# Designing a minibinder for a Comamonas DUF4336 protein

The target is a DUF4336 domain-containing protein from Comamonas.

Target sequence: MHKSTETWQAIADGVWALSYHFSNAGMKVSTRMTVIRLADGSLFSHSAVPLTDGQKAALDALGPLQAIVAPSAMHHLFVGKLARLYPQARIYGTQGVLRKRPDLPLLEPLPPDSEAPWAGQLQCLRLDGLPMLDETLWFHPASGSLIATDVLQCWQGPLSLPVRMYLGLTGGHERLTVPRTVRLLVRDRAAVRSWVKQVESWPVQRVILLHNSVIDDQPMKQLREALSIWD

Starting binder: MSKEEDIRLKAKDFREIFQYLARNYVKKVRSGELQDDRIIFRMGEEAEGLYQAVKAGGLEPTEEEKRLIKEVRKKAREARERLKRQ

The two are predicted to dock like this:
């Protein structure tokens, strides 16, 4: 039975996040669902977590959830469960998610930003050159929030050895970094340099990471340092 | 969807990462492209964790995965022994 004491955390105006902690085969891991209120009052979700009745009620008080995004082939586990709670929400995923989740027949490919329900309010950047991750980065200009999953990580506090191995954490504990495992996954450096320039062009005020951290201390400096490995 | 289905679905993701990481690790250590013994040891630990996560999620290792993890363990052990001599 799922029991959680986590509550929705207000990250910025119109931006909330909910952490979910679970054990998988003896590993204690966490993930995060980030919700953004769009101009029409509807909610957009980056990733998904299981919701208790209380967490759902709190989310419903913020607005109607109408868009759910699975942002990479490595983070799609709970999208189906969330979609069942919100049958009017449209579900979007990367091509990798579509391939892995034929069980979700309503899953749609991510549209171009200009055609999406979030047009003009969120920018989605595909991380070309890293095909195994199949990751997208999301920028919310109104709050200055950059949302990442695996390409950038920052771990704080004690981590068990299996979790450290799963996350590929070396040398990056307690500061923003590109994990060593991710560095091995690069297939096209020119493509990577291209989207790095795009990320560095955004006036980022905070980085919301899927796994445990919100980085709001000198976020542009930390981003520049972490991504400099690909100059 | 049940918790067991969630666990198995995630184990398949770990399998993809393990296979890619372990193949590249073995290739780069053999070719000499990866020579830093601290990195060889640490990347070996990362591959081991993924292998264990696949098994813990209820998936039987493939024959290739069994061969890969044996080679990973060998290379990581050799790197650790070289580090002890420094």
């Amino acid at each position: 039975m799922h029991k959680s004491t986590e509550t929705w955390q207000a990250i910025a105006d119109g931006v909330w996040a909910l952490s979910y902690h679970f054990s998988n085969a003896g590993m204690k891991v966490s993930t995060r669902m980030t919700v953004i209120r769009l101009a029409d009052g509807s909610l957009f979700s980056h990733s998904a977590v299981p919701l208790t009745d209380g967490q759902k009620a709190a989310l419903d008080a913020l607005g109607p959830l109408q868009a759910i995004v699975a942002p990479s082939a490595m983070h799609h586990l709970f999208v189906g469960k969330l979609a069942r709670l919100y049958p009017q929400a449209r579900i979007y995923g990367t091509q990798g998610v579509l391939r892995k989740r034929p069980d979700l027949p309503l899953l749609e490919p991510l549209p171009p930003d200009s055609e999406a329900p979030w047009a003009g309010q969120l920018q989605c950047l595909r991380l070309d050159g890293l095909p195994m991750l199949d990751e997208t980065l999301w920028f919310h200009p109104a709050s200055g929030s950059l949302i990442a999953t695996d390409v950038l990580q920052c771990w704080q506090g004690p981590l068990s050895l299996p979790v450290r191995m799963y996350l590929g954490l070396t040398g990056g504990h307690e500061r923003l970094t590109v994990p060593r495992t991710v560095r091995l996954l690069v297939r096209d450096r020119a493509a990577v340099r291209s989207w790095v320039k795009q990320v560095e062009s955004w006036p980022v005020q905070r980085v919301i990471l899927l796994h445990n951290s919100v980085i709001d201390d000198q976020p542009m400096k930390q981003l520049r340092e972490a991504l400099s490995i690909w100059d | 969807m049940s918790k067991e289905e969630d666990i198995r679905l995630k184990a398949k993701d770990f399998r993809e990462i393990f296979q890619y990481l372990a193949r590249n690790y073995v290739k780069k250590v053999r070719s000499g492209e990866l020579q830093d013994d601290r990195i060889i040891f640490r990347m070996g630990e990362e591959a081991e964790g993924l292998y264990q996560a696949v098994k813990a999620g209820g998936l039987e290792p493939t024959e290739e995965e069994k061969r890969l993890i044996k080679e990973v363990r060998k290379k990581a052990r050799e790197a650790r022994e070289r580090l002890k001599r420094q």

Every structure and binding effect described here is computed, not measured.

## The first helix and its neighbours

Is D6E/D13L likely to make the binder stickier? In its first helix, Asp6 touches target Leu77 and pairs with Lys81, while Asp13 rests on target Met74, hydrogen-bonds to His76 and forms a salt bridge with Lys100. No, it is predicted to be far less sticky than the parent, the best design so far. No reliable pose emerges. Leucine cannot make Asp13's polar bonds, a plausible cause, though either substitution could contribute.

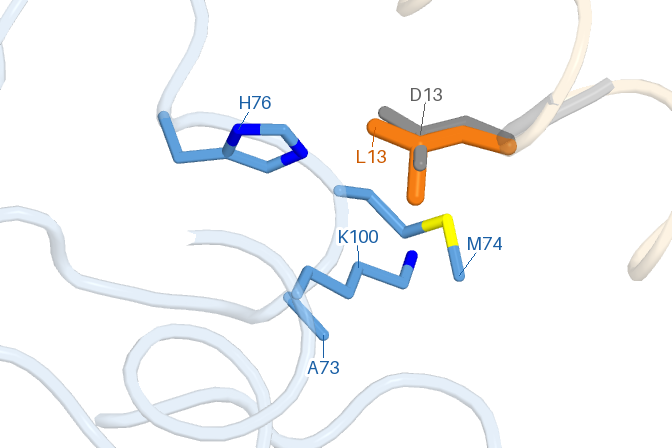
D13L laid onto the parent's pose, with the old side chain gray, the new one orange, and target Met74, His76 and Lys100 blue. Throughout, dashed lines are the polar contacts of just the one model drawn; the discussion ignores those that don't recur across predictions.

Would swapping the parent for D13A/R42Q improve our hit? This removes the same aspartate, along with a second-helix arginine close to the like-charged target Arg164. No, a setback is predicted, with uncertain docking. Any relief from repulsion may be outweighed by losing Asp13's bonds.

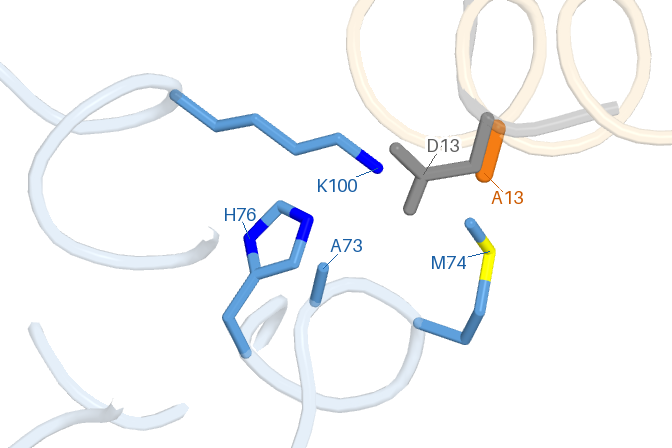
D13A on the parent's pose, beside target Met74, His76 and Lys100.

What happens to binding with F14Y/A56D? Binder Phe14 lies against target Tyr166, and second-helix Ala56 against target Ala25. Predicted binding is roughly unchanged, so the parent stays. Tyr14 now touches and hydrogen-bonds to target Asn24, perhaps an even trade, while Asp56 still meets Ala25.

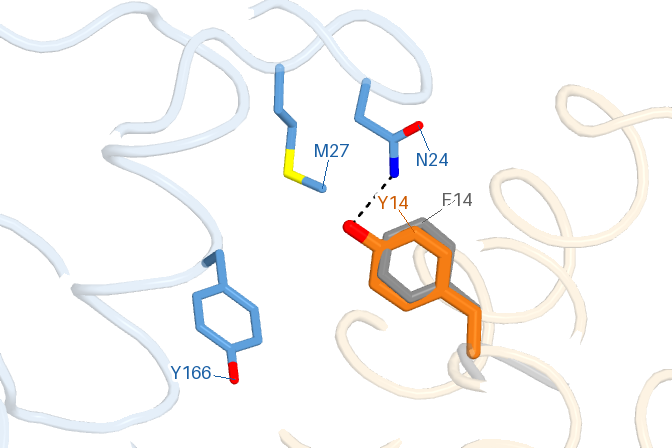
F14Y among target Asn24, Met27 and Tyr166.

Should F14P/Y20L give a stickier binder? Besides Phe14, it replaces Tyr20, which leans on target Met132, Leu185 and Arg187. No, expect a much weaker hold, with no dependable pose. Proline may distort the first helix, and leucine offers less surface than tyrosine, but their effects cannot be separated.

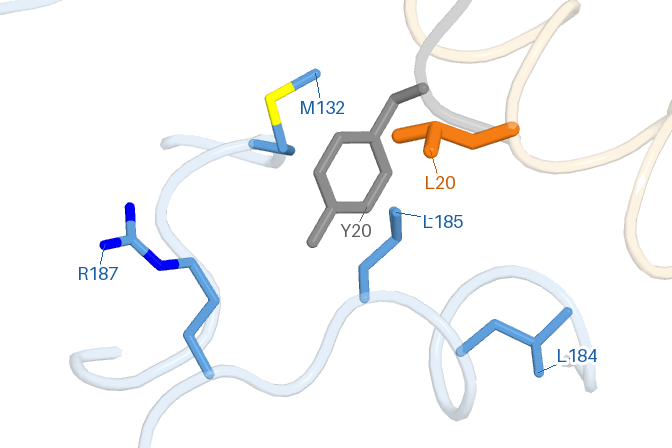
Y20L near target Met132, Leu185 and Arg187.

Would D6G/E45V improve on the parent? Binder Asp6 meets target Leu77 and Lys81, and second-helix Glu45 touches target Met165. No, it is a predicted setback, and its placement is unclear. Glycine forfeits a salt bridge, and both new residues may suit a helix less well.

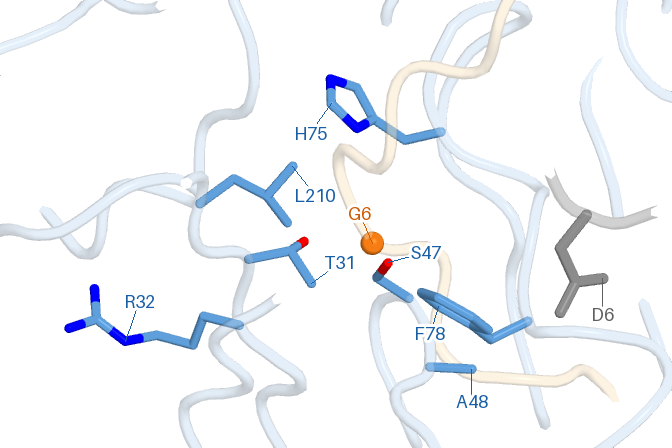
D6G on the parent's pose, with target residues including His75 and Phe78.

What happens if we go with K3E, at a binder position with no lasting target contact? Very little: computed binding is about the same, and the parent is kept. Glu3 finds no steady partner either, which probably explains why reversing the charge is tolerated.

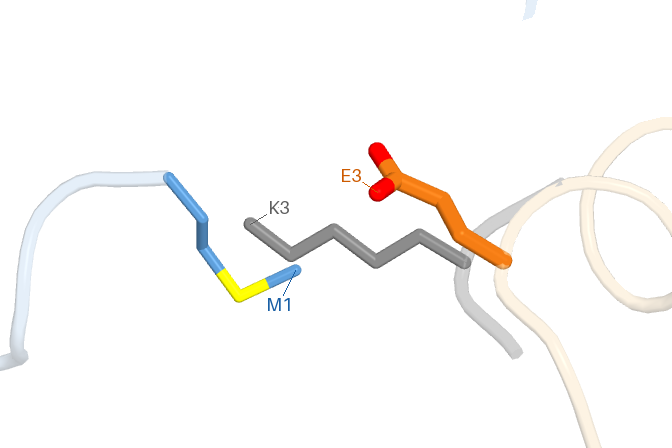
K3E with target Met1.

Is Y20K/Q52E likely to tighten the grip? Binder Tyr20 covers target Met132, Leu185 and Arg187, whereas second-helix Gln52 has no regular partner. No, the modelled grip is weaker and the pose unresolved. Lysine near Arg187 could be repelled, although Q52E may share the blame.

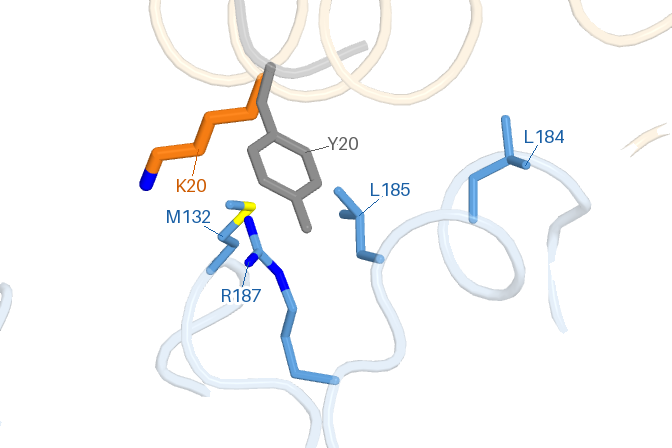
Y20K facing target Met132, Leu185 and Arg187.

Would trading the parent for L9G/E45L pay off? Binder Leu9 nestles against target His76, Leu77 and Arg101, and binder Glu45 against Met165. No, the prediction is a step backward, without a trustworthy pose. Glycine removes a hydrophobic side chain and may loosen the helix; the share due to E45L is unknown.

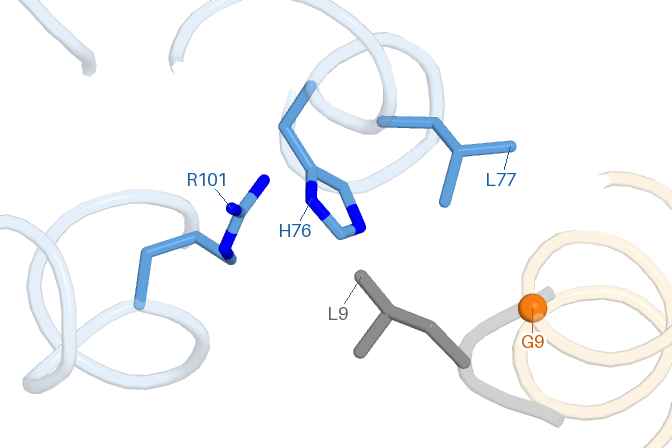
L9G beside target His76, Leu77 and Arg101.

What does K10V do to binding? Binder Lys10 hydrogen-bonds to the backbone of target Met74 and to Tyr166, and also lies against that tyrosine. Predicted binding gets weaker. The new contacts are uncertain, but valine is short and has no amino group, so losing those bonds is a likely cause.

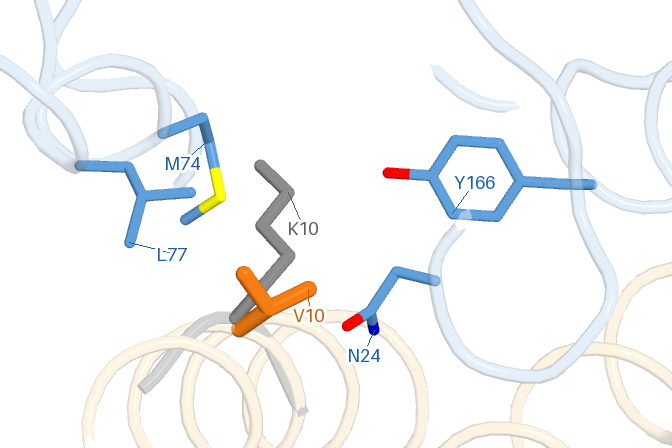
K10V with target Asn24, Met74, Leu77 and Tyr166.

## Around target Met165, Lys100 and Arg187

Is G49Y likely to add stickiness? Gly49, in the binder's second helix, only grazes target Met165. No, predicted binding stays about level, and the substitution is not kept. Tyr49 reaches target Met27, but binder Phe14 loses touch with Tyr166, so gain and loss may cancel.

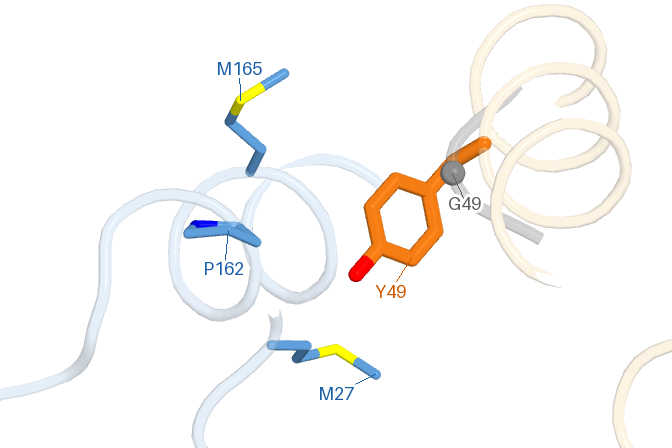
G49Y near target Met27, Pro162 and Met165.

Would E16L make a better hit? In the parent, first-helix Glu16 joins Asp13 in pairing with target Lys100. No, a large setback is predicted, with no convincing pose. Leucine cannot form a salt bridge, which suggests that this second acid matters even with Asp13 present.

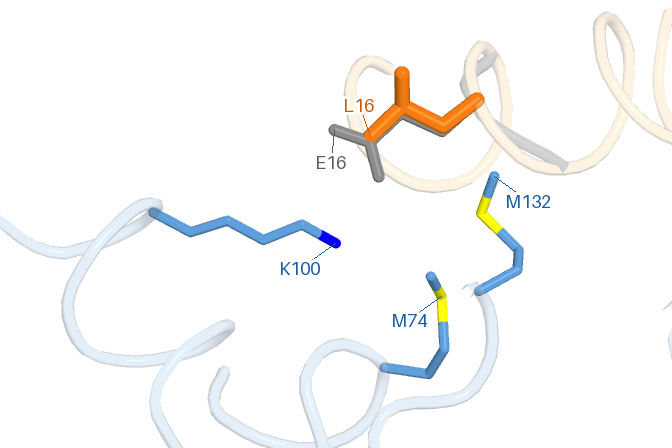
E16L on the parent's pose, beside target Met74, Lys100 and Met132.

How does binding respond to D6E/Y20E? Binder Asp6 contacts target Leu77 and Lys81, and binder Tyr20 contacts Met132, Leu185 and Arg187. It is predicted to improve, and this variant becomes the parent. Glu6 keeps both partners, Glu20 still lies on Met132 and Leu185, and binder Asn24 gains a hydrogen bond to the backbone of target Leu184. An acid may suit the surroundings of Arg187 better than lysine does, though no salt bridge appears there in this variant and neither substitution is tested alone.

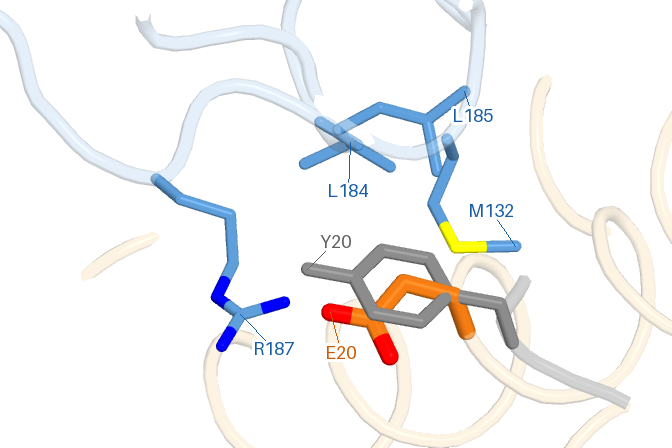
Y20E with target Met132, Leu184, Leu185 and Arg187.

Is D13A likely to make this new parent stickier? Binder Asp13 still engages target Met74, His76 and Lys100. No, it is expected to be far less sticky, and no clear pose results. This time the substitution stands alone, supporting the idea that the acid's bonds anchor the first helix.

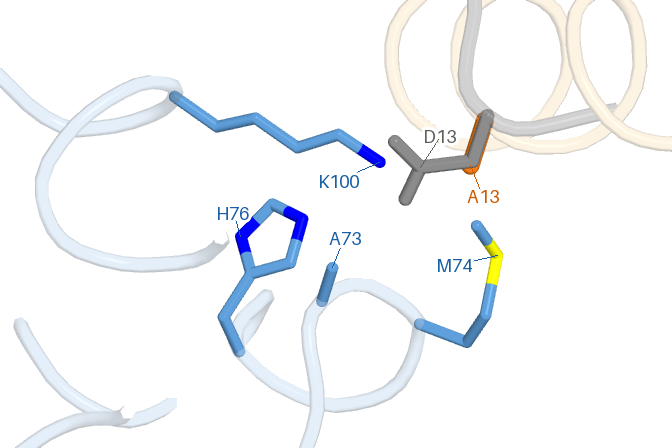
D13A on the parent's pose, with target Ala73, Met74, His76 and Lys100.

## Both helices, from target Lys100 to Arg180 and Leu184

Would replacing the parent with R42E improve our hit? Second-helix Arg42 now just brushes target Arg180. Yes, an improvement is predicted, and R42E is carried forward. Glu42 forms a salt bridge with Arg180, probably turning a repulsion into an attraction.

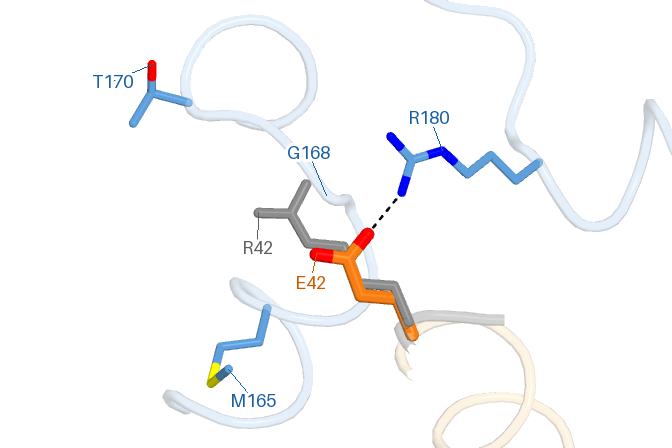
R42E among target Met165, Gly168, Thr170 and Arg180.

What happens to binding with D13F/Q52M? Binder Asp13 bonds to target His76 and Lys100 beside Met74, while binder Gln52 has no consistent contact. Computed binding gets much weaker, leaving the pose in doubt. Q52M is not tested separately, but a bulky ring seems no more able to replace the acid than leucine or alanine.

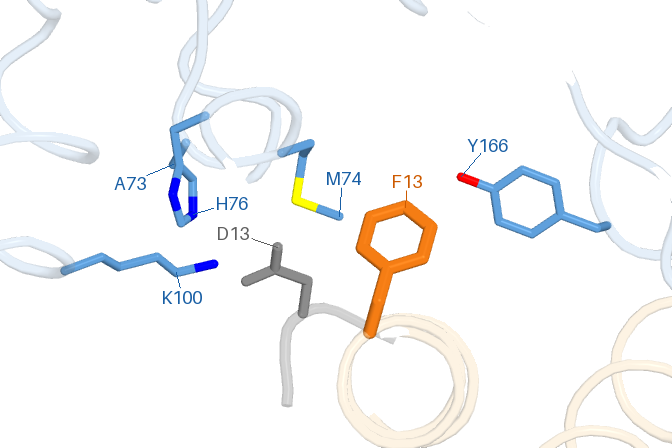
D13F near target Met74, His76, Lys100 and Tyr166.

Is E16K likely to strengthen the hold? It reverses the charge of binder Glu16, a salt-bridge partner of target Lys100. No, the predicted hold is far weaker. Lys16 only skims Lys100 and Met132, binder Leu9 loses target His76 and Arg101, and Asp13 loses its bond to His76. Binder Tyr25, Glu42 and Met43 gain packing against target Leu184, Arg180 and Thr181, respectively, apparently too little to compensate. Since leucine also fares badly here, the missing acid is the likely common cause.

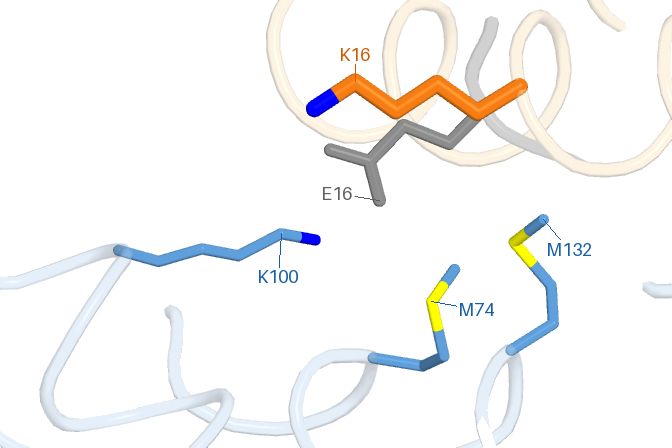
E16K beside target Met74, Lys100 and Met132.

Would swapping the parent for L21A/A47L improve our hit? First-helix Leu21 sits on target Thr181 and Leu184, while second-helix Ala47 makes no stable contact. Yes, a large improvement is predicted, and both substitutions are kept. Ala21 and Leu47 both touch Leu184, as binder Tyr25 now does. Binder Ile17 gains target Met132 and Leu185, although binder Glu46 loses its hydrogen bond to Thr181. Moving bulk between the helices may let them settle more snugly around Leu184, but the credit belongs to the pair.

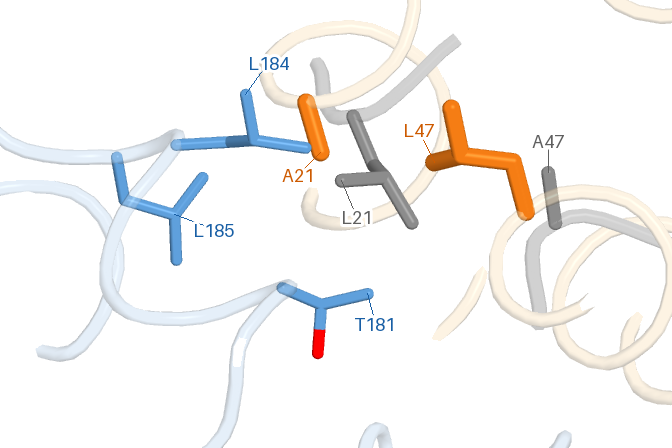
L21A/A47L around target Thr181, Leu184 and Leu185.

## The whole interface

The best design overall carries D6E/Y20E/L21A/R42E/A47L. It has a confidently modelled interface and is predicted to bind far better than the start.

Its sequence: MSKEEEIRLKAKDFREIFQEAARNYVKKVRSGELQDDRIIFEMGEELEGLYQAVKAGGLEPTEEEKRLIKEVRKKAREARERLKRQ

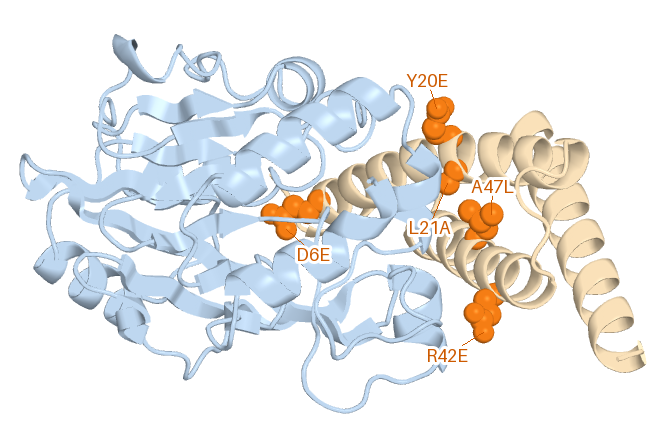
The final complex, with the target pale blue, the binder pale orange and side chains that differ from the start as orange spheres.

The predictions favor acids facing this target's basic residues. Binder Asp13 and Glu16 share target Lys100, with Asp13 also bonding to His76, and replacing either acid alone is very costly. In the final model, binder Glu42 and Glu46 pair with target Arg180, and Glu20 pairs with Arg187.

They also favor closely fitted hydrophobic side chains: binder Leu9 against target His76 and Leu77, binder Ile17 against Met74, Met132 and Leu185, and a small residue at binder position 21 combined with leucine at 47 around target Leu184. Binder position 10 appears to need a long hydrogen-bond donor, such as lysine, to reach the backbone of Met74.

The same predictions argue against nonpolar residues at binder positions 13 and 16, and against positive charge at 16 or 42. Lysine at 20 and glycine or proline within the first helix also look unfavorable, though that evidence comes from paired substitutions. The changes tried at binder positions 3 and 49 make little predicted difference.